# Shaping a nanobody against a DinB family protein

Target, a DinB family protein from Mycobacteriales: MADQEREDLISMLADQRDLFRITLRGIDDDQARKRTTVSELTLGGLLHHLISCERHWVTVLIERDENAAIDPARFEGEYAMAEGETVAGLLAEWDEVAAATAELIRTVDTLDTSVPTPTAPWSPERVWWTVRFTVLHILREIAHHSGHADIIREELDGANSTYSR

Starting nanobody (VHH): EVQLVESGGGLVQPGGSLRLSCTTSTSLFRNYFLGWYRQAPGKQRELVASINSSGITEYADSMKGRFTISRDNARNTVFLEMNNLTTEDTAVYYCNAFEMIGDPTFKLYWGQGTQVTVSS

The two are predicted to dock like this:
């Protein structure tokens, strides 16, 4: 039954990524960069962040670096689709990261292992997360930002993931 | 728009001291996480010191014991005390601030920088 939990995590992550991808159907790269609300968030910026976030946490789970610290300056451009990036290119990057996440979930010795998380100014004491919690955090990030993406997309052309399923 | 203004840079001899200041007019200063970065010619910008909203500090290893970051929330000012300076400390020093309100509002602010030159 331990394999059922891993299967559920992998499936839920894939489902959640697919729901986010609905918000990008049929838009071009200029639309992906467009600010449509009072927030500075864009569809392309959210996609960039989700890729960066998932890659970061997979790296944390692999490296298990007890000395890791986040430099806040790394967040420059975190929520922006850089000049020259395309939605198609970013989606291809996300597929690669998603495959790495699934492989990690399948091959980790146990989901119960605690790993060190990086310190940061907002979290100056090192916190240890289980592999399970870290994977759930990736899922939480995708779901959280899918809500933002729905509102941004609706303002562009009235579409959203709920009605497009 | 948050604006950060650095001051206190200049020319100093090796072994000397300088105190950098960075001010802002925003009433939200006490919520900010603050830092000093530096960039020497031809090098990447590097973290020197940081201080969070609770006053907890962090220093790059090479700066420990020589540099001290502090904040005065009443004056909306963050300081960097630099002692026992060497020519390796020659750089433009940048003030940095950010506020953690949540992912959609995560935003970094940078000052224009102040030059520190350590030369005999």
């Amino acid at each position: 039954m331990a394999d059922q939990e891993r299967e559920d995590l992998i499936s839920m992550l894939a489902d959640q990524r697919d729901l986010f991808r609905i918000t990008l159907r049929g838009i071009d790269d200029d639309q992906a960069r467009k600010r449509t609300t009072v927030s500075e968030l864009t569809l392309g910026g959210l996609l960039h962040h989700l890729i960066s976030c998932e890659r970061h946490w997979v790296t944390v789970l692999i490296e298990r670096d007890e000395n890791a610290a986040i430099d806040p300056a790394r967040f420059e451009g975190e929520y922006a689709m850089a000049e020259g990036e395309t939605v198609a290119g970013l989606l291809a990057e996300w597929d690669e990261v998603a495959a790495a996440t699934a492989e990690l979930i399948r091959t980790v010795d146990t989901l119960d292992t605690s790993v060190p998380t990086p310190t940061a100014p907002w979290s100056p004491e090192r916190v240890w997360w289980t592999v399970r919690f870290t994977v759930l955090h990736i899922l939480r990030e995708i779901a959280h930002h899918s809500g933002h993406a729905d509102i941004i997309r609706e303002e562009l052309d009235g579409a959203n993931s709920t009605y497009s399923r | 728009e948050v604006q950060l203004v650095e001051s206190g840079g200049g020319l100093v001899q090796p072994g000397g001291s300088l105190r950098l200041s960075c001010t802002t007019s925003t009433s939200l200063f006490r919520n900010y996480f603050l830092g000093w970065y530096r960039q020497a010619p031809g090098k990447q910008r590097e973290l020197v010191a940081s201080i969070n909203s609770s006053g907890i500090t962090e220093y790059a290893d090479s700066m420990k014991g020589r540099f001290t970051i502090s904040r005065d929330n009443a004056r909306n000012t963050v300081f960097l005390e630099m002692n026992n300076l060497t020519t390796e400390d020659t750089a433009v020093y940048y003030c940095n601030a950010f506020e953690m309100i949540g992912d959609p509002t995560f935003k970094l602010y940078w000052g224009q920088g102040t030059q520190v030159t350590v030369s005999s």

The target site includes loop residues S39 to L41, D71, E76, Y79 and T119 to P124, along with helical P72, A73 and F75. Nothing here comes from an assay: all structures and effects on binding are a model's predictions.

Numbering runs sequentially along each chain, without an antibody scheme. Every edit is in the binder, and each round builds on the current lead, initially the starting nanobody.

## Around the target's P121 and W122

Problem: Is F33S+F98L+F106L predicted to make a worse binder than the current lead?

Solution: Yes, far worse. Binder F33 in CDR1, and F98 and F106 in CDR3, all touch target W122, with further packing on P121, P72 and F75 between them. The variant has no reliable pose. Removing so much aromatic surface at once may leave W122 poorly supported, but no single edit can be blamed.

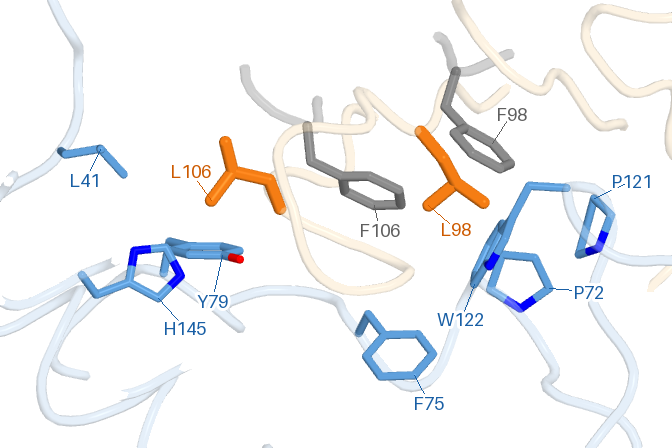
F98L+F106L near target P72, F75, P121 and W122, with old side chains gray, new ones orange and target residues blue. Only one of the repeated predictions is pictured each time, with dashes for its possible hydrogen bonds; some don't hold up in repeat predictions, and the text doesn't count them.

Problem: How does F33R+N52T+I56V compare with the current lead in predicted affinity?

Solution: It falls far short. In CDR2, binder N52 hydrogen-bonds to the backbone of target P121, and I56 rests on target P124. The variant cannot be placed with confidence. A charge beside nonpolar rings, or shorter side chains along this loop, could each be responsible.

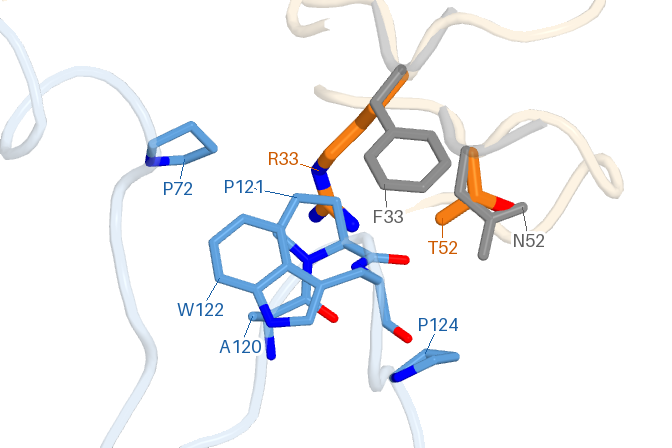
F33R+N52T laid onto the earlier design's pose, near target P121, W122 and P124.

## CDR3 across the site

Problem: Does M100F+P104G improve or worsen predicted binding?

Solution: It improves it, and becomes the current lead. Binder F100 meets target W122 as methionine did, now ring against ring. G104 gives up proline's packing on target L41 and H148 and only grazes H144. Meanwhile, binder D103 gains a hydrogen bond to target S39 and packing on L41, and framework R45 forms a salt bridge with target E76. Glycine may let the loop resettle, though the two edits share the credit.

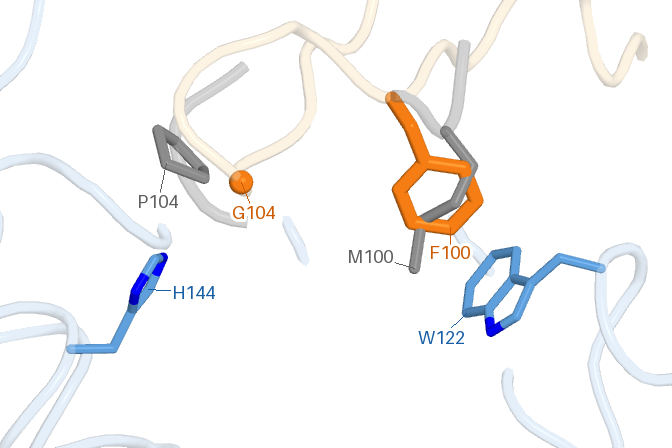
M100F+P104G near target W122 and H144, with the old binder laid onto the new pose.

Problem: Up, down or flat: where does T105F+K107N send predicted binding?

Solution: Sharply down. In the current lead, binder T105 sits against target L41 and Y79, and K107 forms a salt bridge with target E40. No dependable pose emerges for the variant. Phenylalanine may crowd the loop, and asparagine cannot supply lysine's charge.

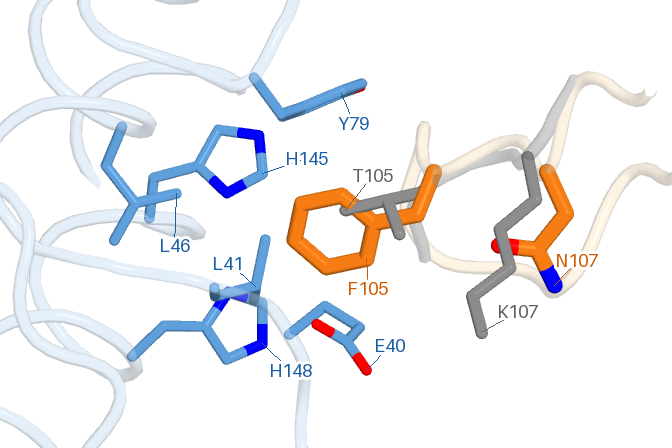
T105F+K107N near target E40, L41 and Y79.

Problem: Is the binder expected to be worse after D103E+L108Y?

Solution: Yes, it is worse. Binder E103 loses aspartate's hydrogen bonds to target S39 and H148 and its packing on L41, merely brushing nearby histidines. Y108 keeps leucine's contact with target F75 and E76, loses A73, and both packs on P72 and hydrogen-bonds to its backbone. The longer acid seems the likelier culprit, but neither edit is tested alone.

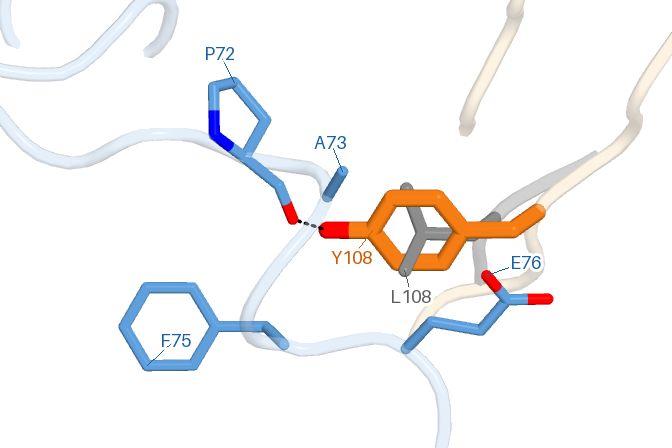
L108Y near target P72, A73, F75 and E76.

Problem: How does the predicted affinity of L108F compare with that of the current lead?

Solution: It comes out ahead, and L108F is carried forward. Binder F108 keeps leucine's contacts with target A73, F75 and E76 and extends to P72. Elsewhere, binder F98 and F106 regain packing on target P121 and W122 respectively. A broad ring plausibly covers this helical patch more fully.

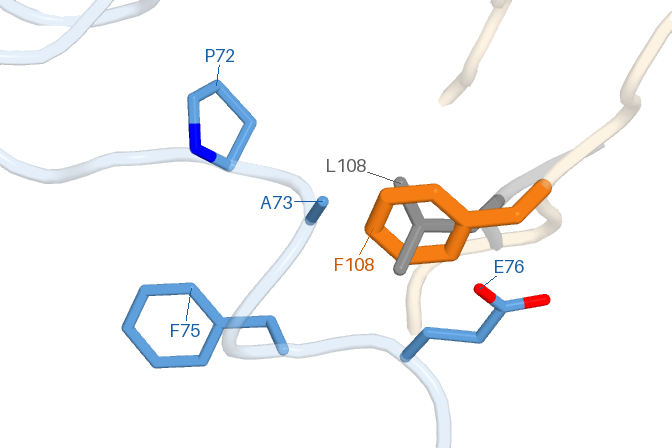
L108F near target P72, A73, F75 and E76.

Problem: Is T105G predicted to improve binding or worsen it?

Solution: It worsens it. Binder T105 packs on target L41 and Y79, whereas glycine hardly reaches Y79 and loses L41. The cost probably reflects the missing side chain, a looser backbone, or both.

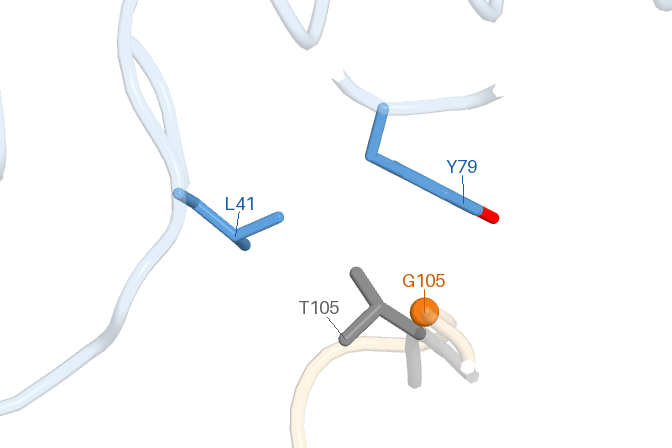
T105G near target L41 and Y79.

Problem: Does predicted binding go up, go down or stay flat with F100V+F106A?

Solution: Down. Binder F100 and F106 both lie against target W122, and F106 also meets F75. Neither replacement keeps a lasting contact with the target, suggesting that both are too short to reach these rings.

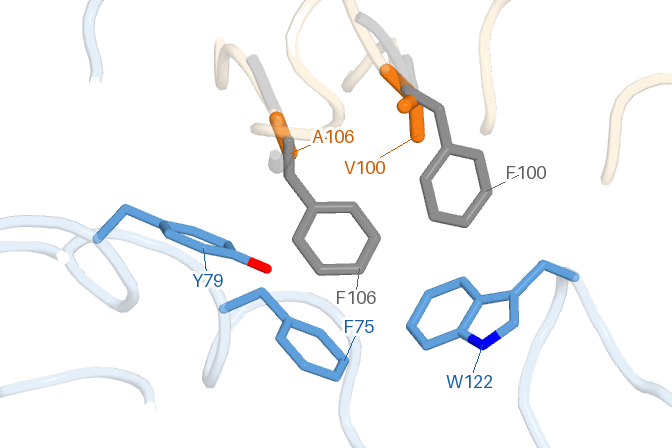
F100V+F106A near target F75, Y79 and W122.

Problem: Does F33I+D103G give a worse predicted binder than the current lead?

Solution: Yes, by a wide margin. Binder I33 still touches target P121 and W122, but G103 loses aspartate's hydrogen bond to target S39 and nearly all its packing. Binder F98 also slips off P121, and F106 off W122. Losing the aspartate may unsettle CDR3, although isoleucine could contribute too.

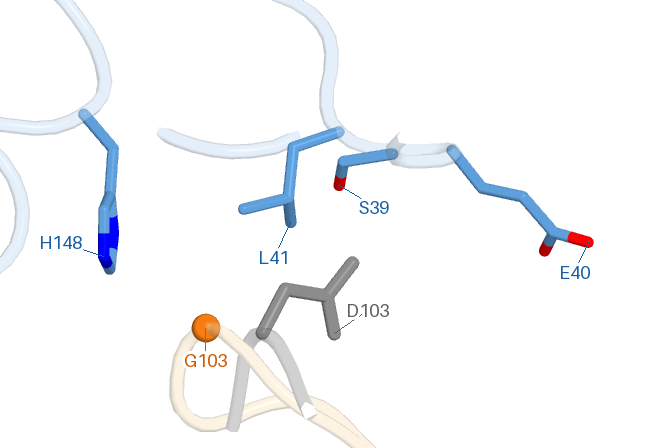
D103G near target S39, E40, L41 and H148.

Problem: Where does T105S+F108L stand against the current lead in predicted affinity?

Solution: It matches it closely, and the lead is unchanged. Binder S105 keeps target Y79 but loses L41, while L108 keeps target A73 and F75 but loses P72 and E76. The thinner packing does not explain the tie, especially given the earlier gain from L108F.

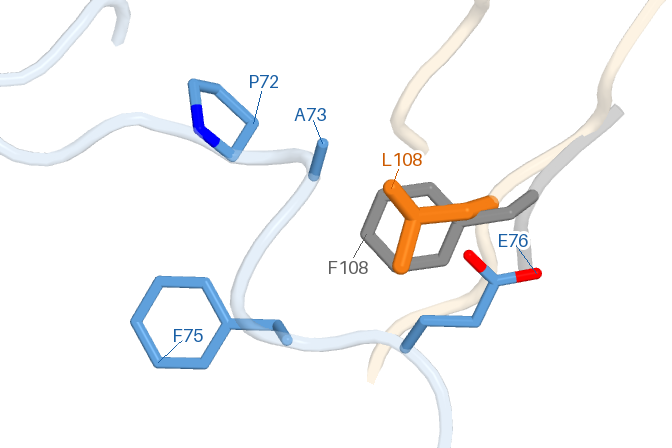
F108L near target P72, A73, F75 and E76.

## The CDRs around the target's W122 and Y79

Problem: Does F98L+F106R help or harm predicted binding?

Solution: It harms it. Both new binder side chains still touch target W122, but L98 loses P72 and P121, and R106 loses F75. Reaching W122 is apparently not enough when the surrounding packing shrinks, and arginine also brings charge to a largely nonpolar patch.

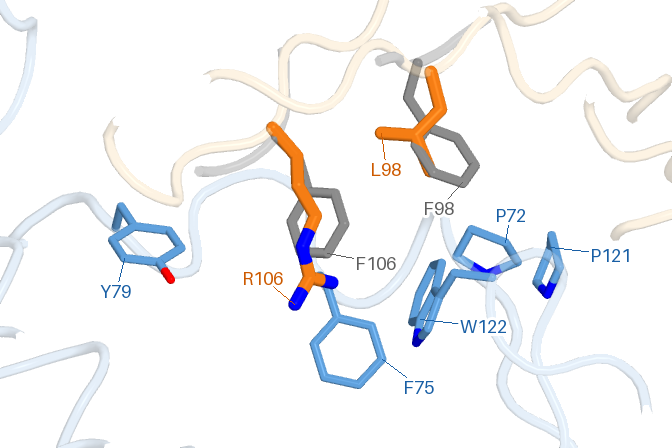
F98L+F106R near target P72, F75, P121 and W122.

Problem: Up, down or flat: what is the predicted effect of F33Y+E58M+F106P?

Solution: Up, and this becomes the current lead. Binder Y33 preserves the packing on target P121 and W122. In CDR2, E58 has no stable contact, whereas M58 lies along target T119, A120 and P121. P106 exchanges target F75 and W122 for Y79, so position 106 need not be aromatic. Methionine's added nonpolar contact and proline's stiffening of the loop are both plausible contributors, but their effects are not separated.

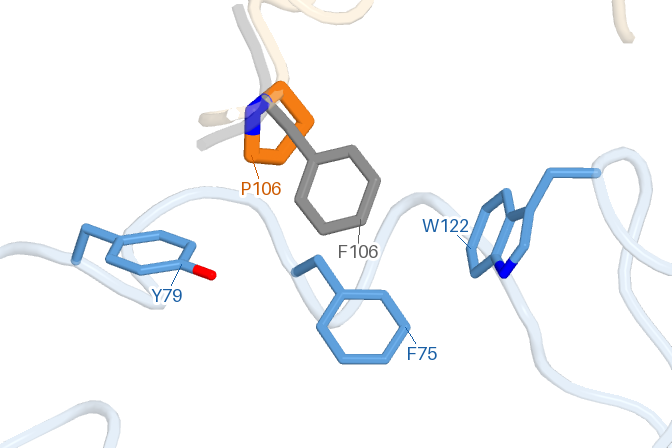
F106P near target F75, Y79 and W122.

## CDR3 beside the target's L41, Y79 and W122

Problem: With proline now next door, is T105G predicted to make the binder worse?

Solution: Yes, it binds worse in the model. Glycine again gives up target L41 and scarcely touches Y79. Binder D103 gains packing on target H148 but loses its packing on S39 and a hydrogen bond to the backbone of E40. This suggests that a side chain at 105 also helps position nearby loop residues.

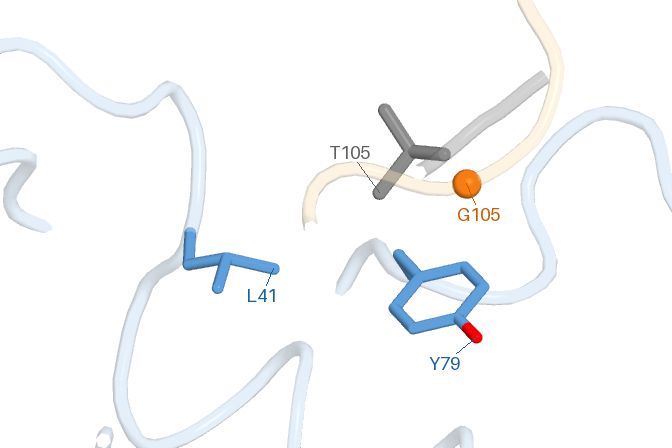
T105G near target L41 and Y79.

Problem: How does N31K+D103P+T105G measure up to the current lead in predicted affinity?

Solution: It falls far below. Binder position 31, in CDR1, makes no sustained contact as either residue. P103 retains target L41 but cannot form aspartate's hydrogen bonds to S39 and E40, and G105 only skims Y79. Binder Y37 and N52 also lose packing on target D71 and P121 respectively. T105G is costly alone, and the lost hydrogen bonds probably deepen the drop.

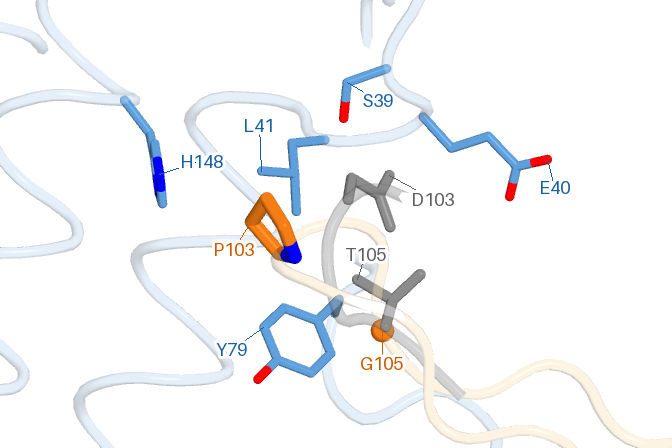
D103P+T105G near target S39, E40, L41 and Y79.

Problem: Is predicted binding improved or worsened by F100V alone?

Solution: It is worsened. Binder F100 packs on target W122, while valine holds no steady contact. Methionine also reaches W122 in the starting design, so this position seems to need a side chain large enough to span the gap.

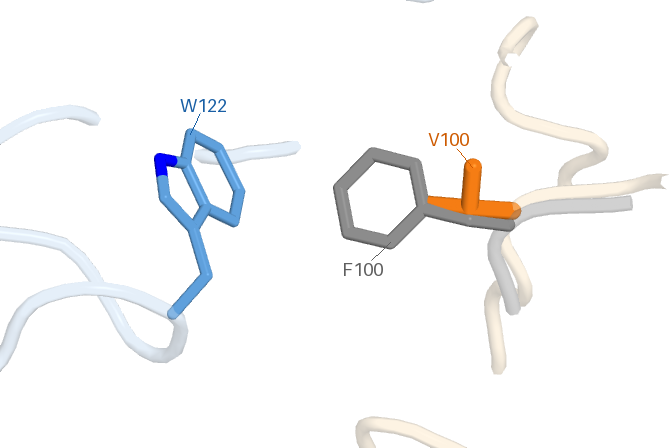
F100V near target W122.

## The whole interface

The best design carries F33Y+E58M+M100F+P104G+F106P+L108F. It has a confidently modelled interface and is predicted to bind far better than the start.

Final sequence: EVQLVESGGGLVQPGGSLRLSCTTSTSLFRNYYLGWYRQAPGKQRELVASINSSGITMYADSMKGRFTISRDNARNTVFLEMNNLTTEDTAVYYCNAFEFIGDGTPKFYWGQGTQVTVSS

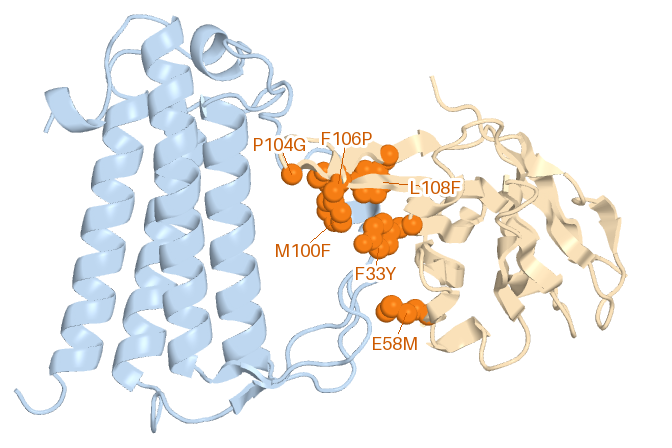
The final complex, with the target pale blue, the binder pale orange and side chains that differ from the start as orange spheres.

The predictions favor broad, largely aromatic packing around target P121 and W122, supplied by binder Y33, F98 and F100. N52 bonds to that loop's backbone, with I56 and M58 packing alongside. At the target's P72 to E76, they lean toward phenylalanine at binder 108, although leucine ties when paired with S105. Framework Y37 and W110, never edited, hydrogen-bond to target D71 and E76.

Near the target's S39 to L41 and Y79, the favored CDR3 has aspartate at 103 for hydrogen bonding and a small side chain, threonine or perhaps serine, at 105. It accommodates glycine at 104 and proline at 106.

The clearest things to avoid are glycine at 105 and valine at 100, each predicted to weaken binding alone. Combinations that replace D103 or F98, put a nonaromatic residue at 33, or pair a bulky 105 with loss of K107 also fare poorly, though individual blame remains uncertain.